Substitutions in a minibinder against ADP-ribosylation factor-like protein 8B

Target sequence: MLALISRLLDWFRSLFWKEEMELTLVGLQYSGKTTFVNVIASGQFSEDMIPTVGFNMRKVTKGNVTIKIWDIGGQPRFRSMWERYCRGVNAIVYMIDAADREKIEASRNELHNLLDKPQLQGIPVLVLGNKRDLPNALDEKQLIEKMELSAIQDREICCYSISCKEKDNIDITLQWLIQHSKSRRS

Starting binder sequence: LSAERFRRMSPLMRRMMRSFRYVLRRMLSEEERERILERIADAYDTNPRAGIAVMIFYLEQILANQ

Here is the predicted structure of the unmutated complex.
Amino acid sequence: MLALISRLLDWFRSLFWKEEMELTLVGLQYSGKTTFVNVIASGQFSEDMIPTVGFNMRKVTKGNVTIKIWDIGGQPRFRSMWERYCRGVNAIVYMIDAADREKIEASRNELHNLLDKPQLQGIPVLVLGNKRDLPNALDEKQLIEKMELSAIQDREICCYSISCKEKDNIDITLQWLIQHSKSRRS
Amino acid sequence: LSAERFRRMSPLMRRMMRSFRYVLRRMLSEEERERILERIADAYDTNPRAGIAVMIFYLEQILANQ
């Protein structure tokens, strides 16, 4: 069975060159940004991820689509870089630890401060509430309310509740990212 | 996954889905299989490339869990 799965993967991956989708991944430290990239890239999860120092660029290939990801550091000293690396991307992905309720207000404030930047006007945003596997994690409705996402009217914005650990709702996240490839930017 | 949705897929996608479905039948419960097939069909309906990407994601996930 494992040999068949590997042969199917080789076949599916052999399909033609892919459109590129470029996104920038931001959010407070320990929200799960780099963990998300690893889950997307290889399906592997690790709890021992160290917060990103500065930034990393990764290319992730899924079938006919290559996703170029700018993973920007979430600690306060790196937040000034967020706007710079968000310029001109197809989408911004904003990561939240949905189970760390003490940080939600700060996470909201940083998101709104970022999206108020004139150079980022019109860029679609995907908000991901990570750690839905935890019993006290905020759900999608609660995230929309507490992050005040309804106040954002100048762009497309979407919110999903996910778990990098359990790989919940990673498939609909991939679907959203592929739908917002180069065809969504003018 | 309805027969109508499956029949609307391209011939290549149908072959990929048949092979993928064979793996799911052997590796996952009927409930999990049906859920995944519906999610792939939903992704395909929005963008055929998304359908393929979601299939790859699930195959990678199955391998990682072995």

All structures and binding effects described here were predicted by computation, and none was measured in a laboratory.

1. R39->N/N47->Q reduced predicted binding relative to the starting design. Binder R39 had formed a salt bridge with target D171 and a hydrogen bond with target N169; the shorter, neutral asparagine managed only a hydrogen bond to D171. Position 47 stayed marginal, so the lost charge pair was the likelier cause, though neither substitution was tested alone.

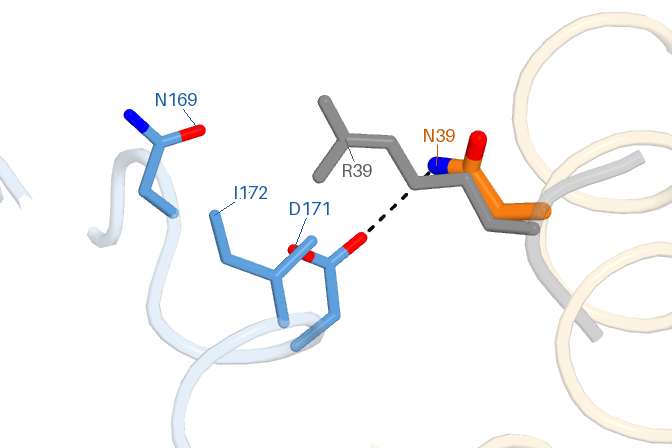
R39->N near target N169, D171 and I172, with the old side chain gray, the new one orange and target residues blue. Here and below, any dashes link polar atoms that lie close in one sampled model; the description keeps to bonds found in a majority of the models.

2. With F20->I/I62->L, predicted binding was essentially unchanged. Before and after, binder positions 20 and 62 only grazed target L8 and I5, respectively, which may explain their tolerance of other hydrophobic residues. The starting design remained the current lead.

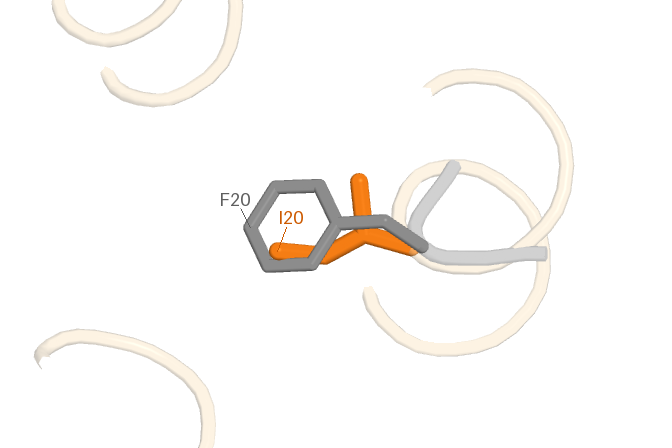
F20->I, with no target residue close enough to draw.

3. F57->P was computed to be unfavorable. The phenylalanine in binder helix 4 had rested against target I170, D171 and L174, while the proline variant could not be placed reliably. Proline lacks both an aromatic ring and a backbone NH, so it probably sacrificed packing and disturbed the helix.

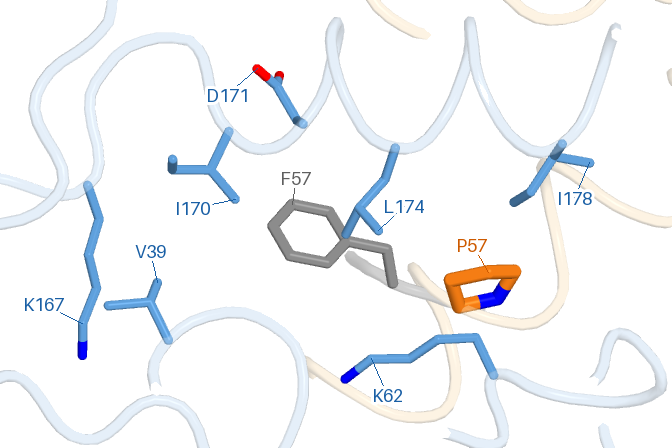
F57->P near target K167, I170, D171 and L174.

4. R49->A improved predicted binding and became the current lead. Alanine gave up the arginine's salt bridge with target E19 and only brushed target N64 and V65, but binder N47 now met target I178. Removing a long side chain may have let the neighboring loop settle, outweighing the lost charge pair.

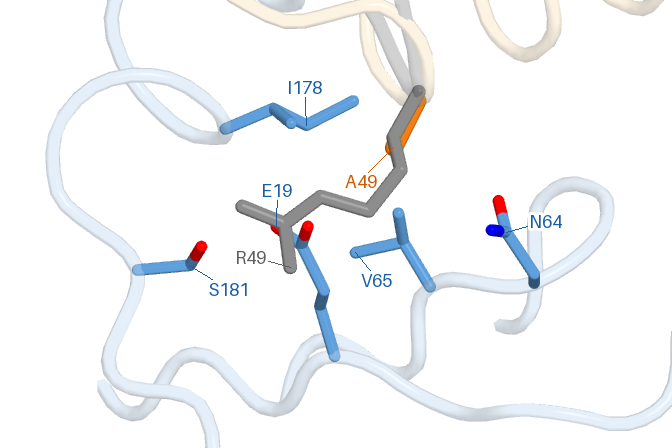
R49->A near target E19, N64, V65 and I178.

5. Predicted binding was sharply reduced by L59->I. The leucine in binder helix 4 had touched I5, L8, L9 and F12 on the target's N-terminal helix; isoleucine reached only L8 and L9. Binder E60 also lost its salt bridge to target R13. The two side chains are isomers, suggesting that shape mattered here as well as hydrophobicity.

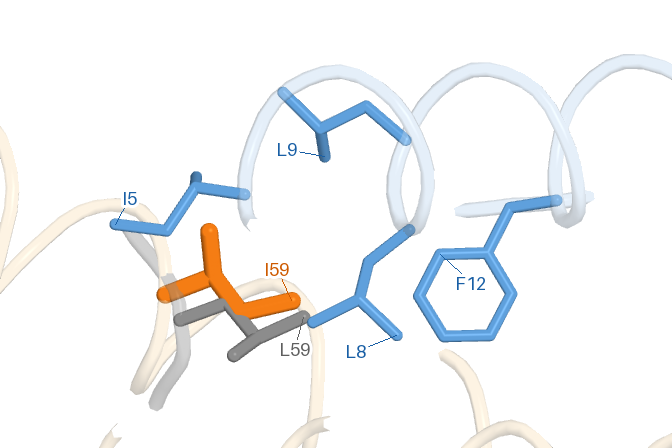
L59->I near target I5, L8, L9 and F12.

6. T46->K/N47->Y was computed to be favorable and was carried forward. In the binder's loop, tyrosine kept the asparagine's hydrogen bond to target E19 and contact with I178, while adding packing against E19 and Q179. Binder K46 touched target Q179 but lost the threonine's contact with Q175. The ring's broader surface plausibly helped, although the credit belonged to the pair.

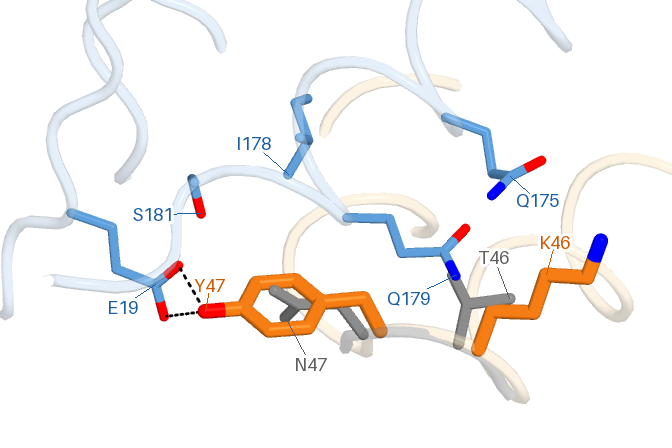
T46->K/N47->Y near target E19, Q175, I178 and Q179.

7. V23->I, in binder helix 2, was computed to be strongly unfavorable. Valine had nestled against target M1, L4 and I5; isoleucine exchanged M1 for L8. Binder L59 lost target I5, and binder R39 lost its hydrogen bond to target N169. The extra carbon may have nudged closely fitted helices out of alignment.

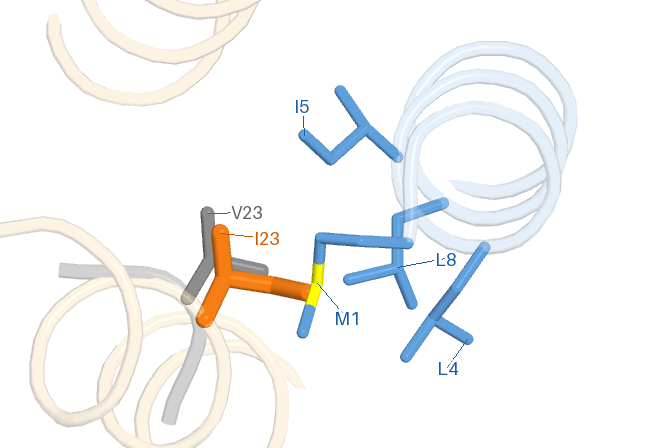
V23->I near target M1, L4, I5 and L8.

8. Y58->R greatly reduced predicted binding. The binder's tyrosine had both lain against target D171 and hydrogen-bonded to it. Arginine offered a salt bridge instead, while binder R39 lost its contacts with target N169 and I172. A second positive charge probably competed with R39 around the same aspartate, besides removing the ring's packing.

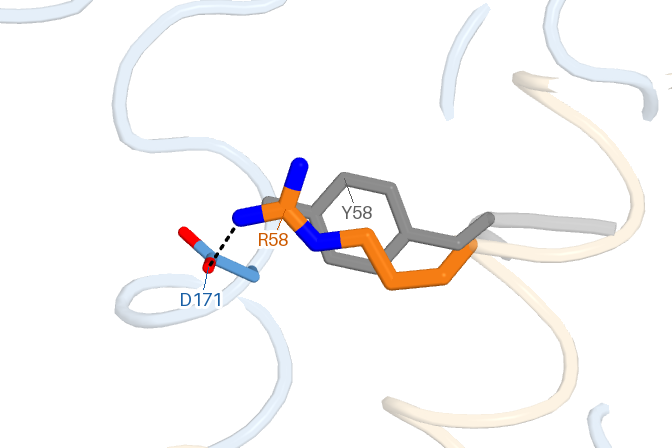
Y58->R near target D171.

9. Predicted binding was improved by F57->W, which joined the current lead. Tryptophan preserved contact with target I170 and L174, extended to target I40 and K167, and hydrogen-bonded to S42 and the backbone of V39. Binder E60 also engaged target S42. The larger ring, with its NH donor, apparently made fuller use of this partly hydrophobic patch.

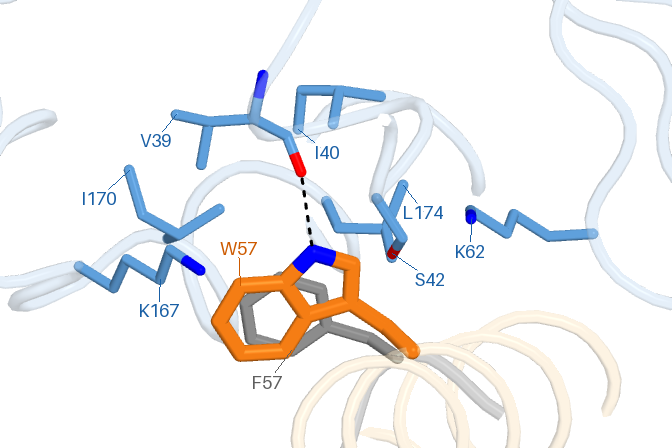
F57->W near target V39, I40, S42, K167, I170 and L174.

10. Y47->Q/A53->D was computed to be highly unfavorable. Binder Y47 had hydrogen-bonded to target E19 and S181 and leaned on I178, Q179 and R184, while binder A53 had touched target K62. Neither replacement held a lasting contact, and binder A50 and V54 lost packing too. Removing the ring, introducing a charge, or both could have been responsible.

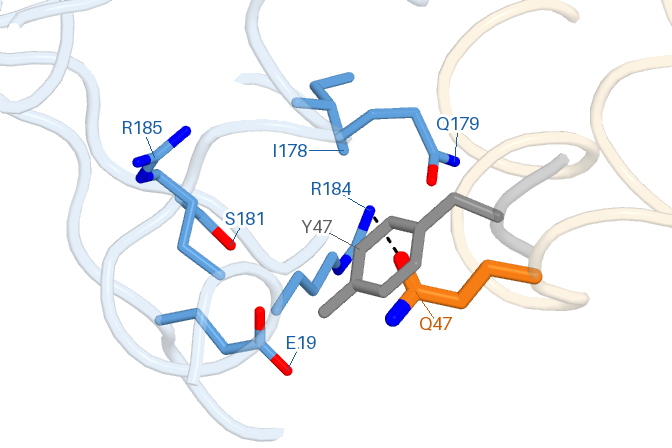
Y47->Q near target E19, I178, Q179, S181 and R184.

11. A50->K brought a large reduction in predicted binding. The alanine in binder helix 4 had sat against target Q175 and I178, whereas lysine merely skimmed I178 and Q179. Binder R39 also lost its hydrogen bond to target N169 and its packing with D171 and I172. The site probably had too little room for a long, charged side chain.

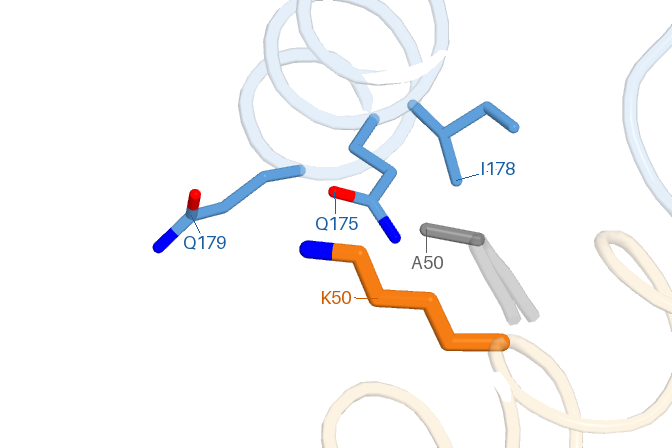
A50->K near target Q175, I178 and Q179.

12. With R39->H, predicted binding was markedly reduced. Histidine maintained none of the arginine's interactions with target N169, D171 and I172, and the binder moved on the target, with its A43 leaving target Q175. Like asparagine earlier, histidine is shorter and mostly uncharged, supporting the inference that this helix 3 position needed reach and positive charge.

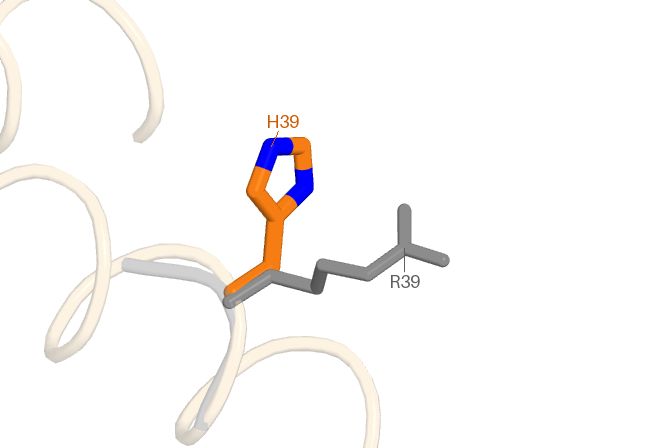
R39->H, with the old binder overlaid on the new pose and no target residue close enough to draw.

13. E30->P left predicted binding about the same, and the current lead was retained. Neither residue made sustained contact with the target. Position 30 lay near the start of binder helix 3, where proline is generally easier to accommodate than in mid-helix.

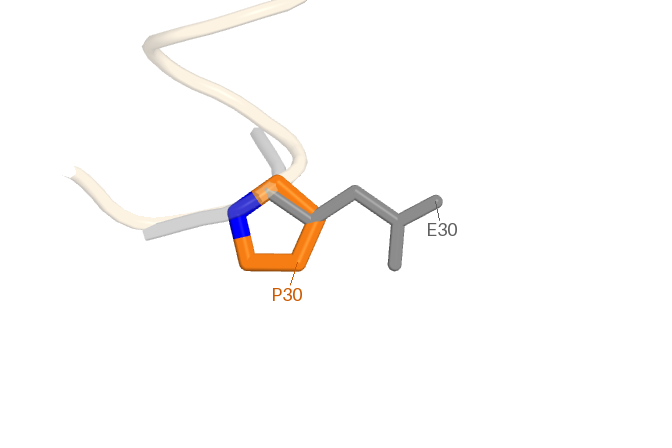
E30->P, with no target residue near enough to show.

14. R26->M was computed to be roughly neutral and was not adopted. Both side chains, projecting from binder helix 2, lay against target M1. The arginine had probably been using its hydrocarbon stem, a role methionine could fill equally well.

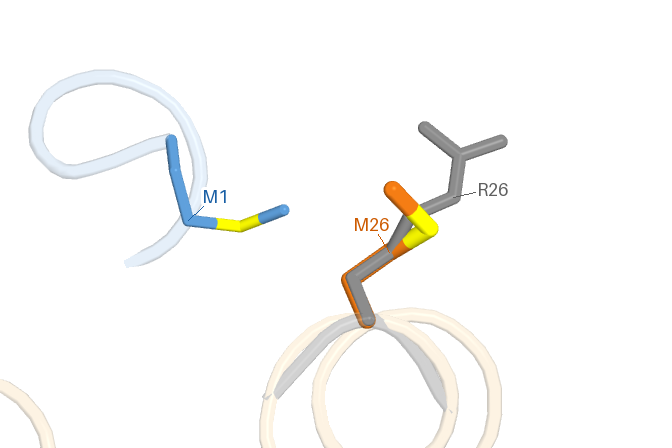
R26->M near target M1.

15. L59->F reduced predicted binding. Phenylalanine kept the leucine's contacts with target I5, L9 and F12 and added L8, but binder R15, Y22 and V23 lost their contacts with target W11, L4 and M1, respectively. The bulkier ring may have displaced the target helix. Together with the isoleucine result, this suggested a site fitted to leucine's shape.

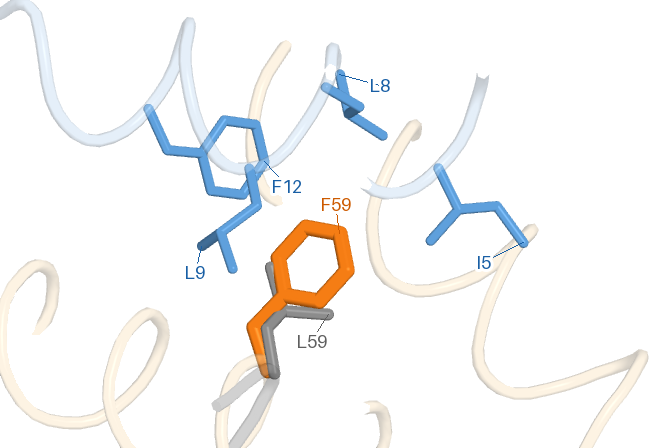
L59->F near target I5, L8, L9 and F12.

16. A49->T/M55->P was computed to be unfavorable. Binder T49 gained a hydrogen bond to target R184, and binder P55 still touched target F12, as methionine had. However, binder S19, Y22 and V23 lost contacts along the target's N-terminal helix. Proline within binder helix 4 was a plausible cause, but its effect was not separated from threonine's.

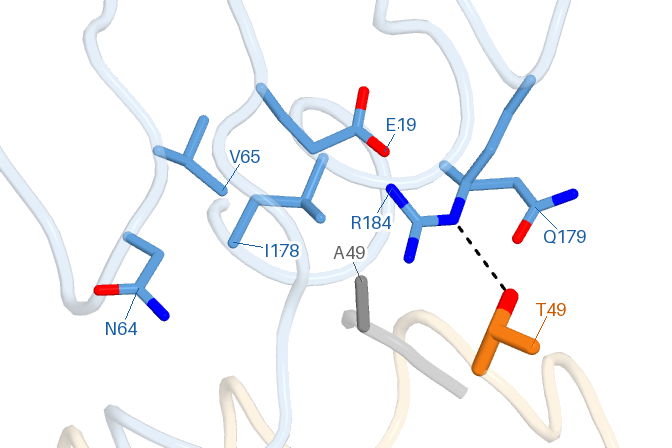
A49->T near target E19, N64, V65, I178 and R184.

17. I40->V/L63->K improved predicted binding and was kept. Binder position 40 had no persistent target contact in either form. Binder K63 retained the leucine's contact with target I5, gave up L2 and hydrogen-bonded to S6, a pattern suited to lysine's nonpolar stem and polar tip. Binder W57 meanwhile lost its links to target V39 and I40, so the contacts only partly explained the pair's gain.

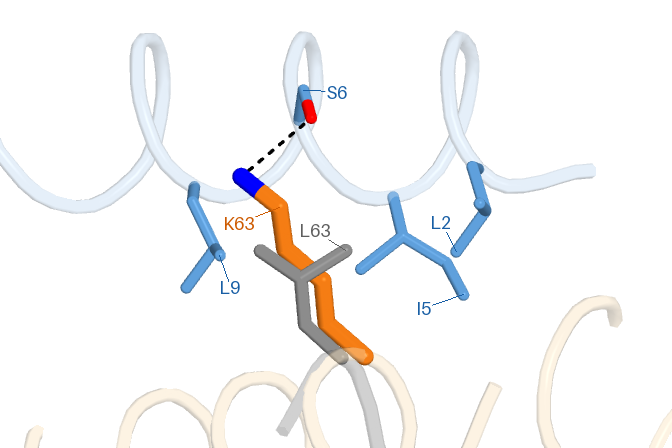
L63->K near target L2, I5, S6 and L9.

The best design overall carried I40->V/T46->K/N47->Y/R49->A/F57->W/L63->K. Its predicted binding was greatly improved over the start, and its interface was modelled with confidence.

Final binder sequence: LSAERFRRMSPLMRRMMRSFRYVLRRMLSEEERERILERVADAYDKYPAAGIAVMIWYLEQIKANQ

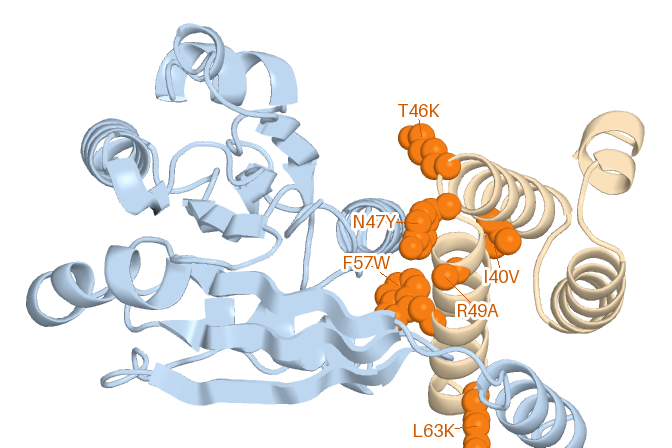
The final complex, with the target pale blue, the binder pale orange and side chains that differ from the start shown as orange spheres.

The predictions favored a binder that held two main regions of the target. Along the target's N-terminal helix, they favored closely fitted hydrophobic side chains, especially binder V23 and L59, with M16 and M55 also touching target F12. At the edge of this patch, binder E60 paired with target R13 and K62, and K63, introduced alongside V40, reached target S6.

Around the target's C-terminal helix, they favored arginine at binder position 39 and tyrosine at 58 to engage target D171, and tryptophan at 57 against target K167, I170 and L174. Alanine was preferred at binder positions 49 and 50, and tyrosine at 47, introduced alongside K46, spanned target E19 and I178.

The changes to avoid, by these predictions, were extra bulk at binder positions 23 and 50, reshaping L59, shortening and neutralizing R39, placing arginine at 58, and putting proline within helix 4. Binder positions 20, 26, 30 and 62 tolerated the substitutions tried but offered no predicted gain.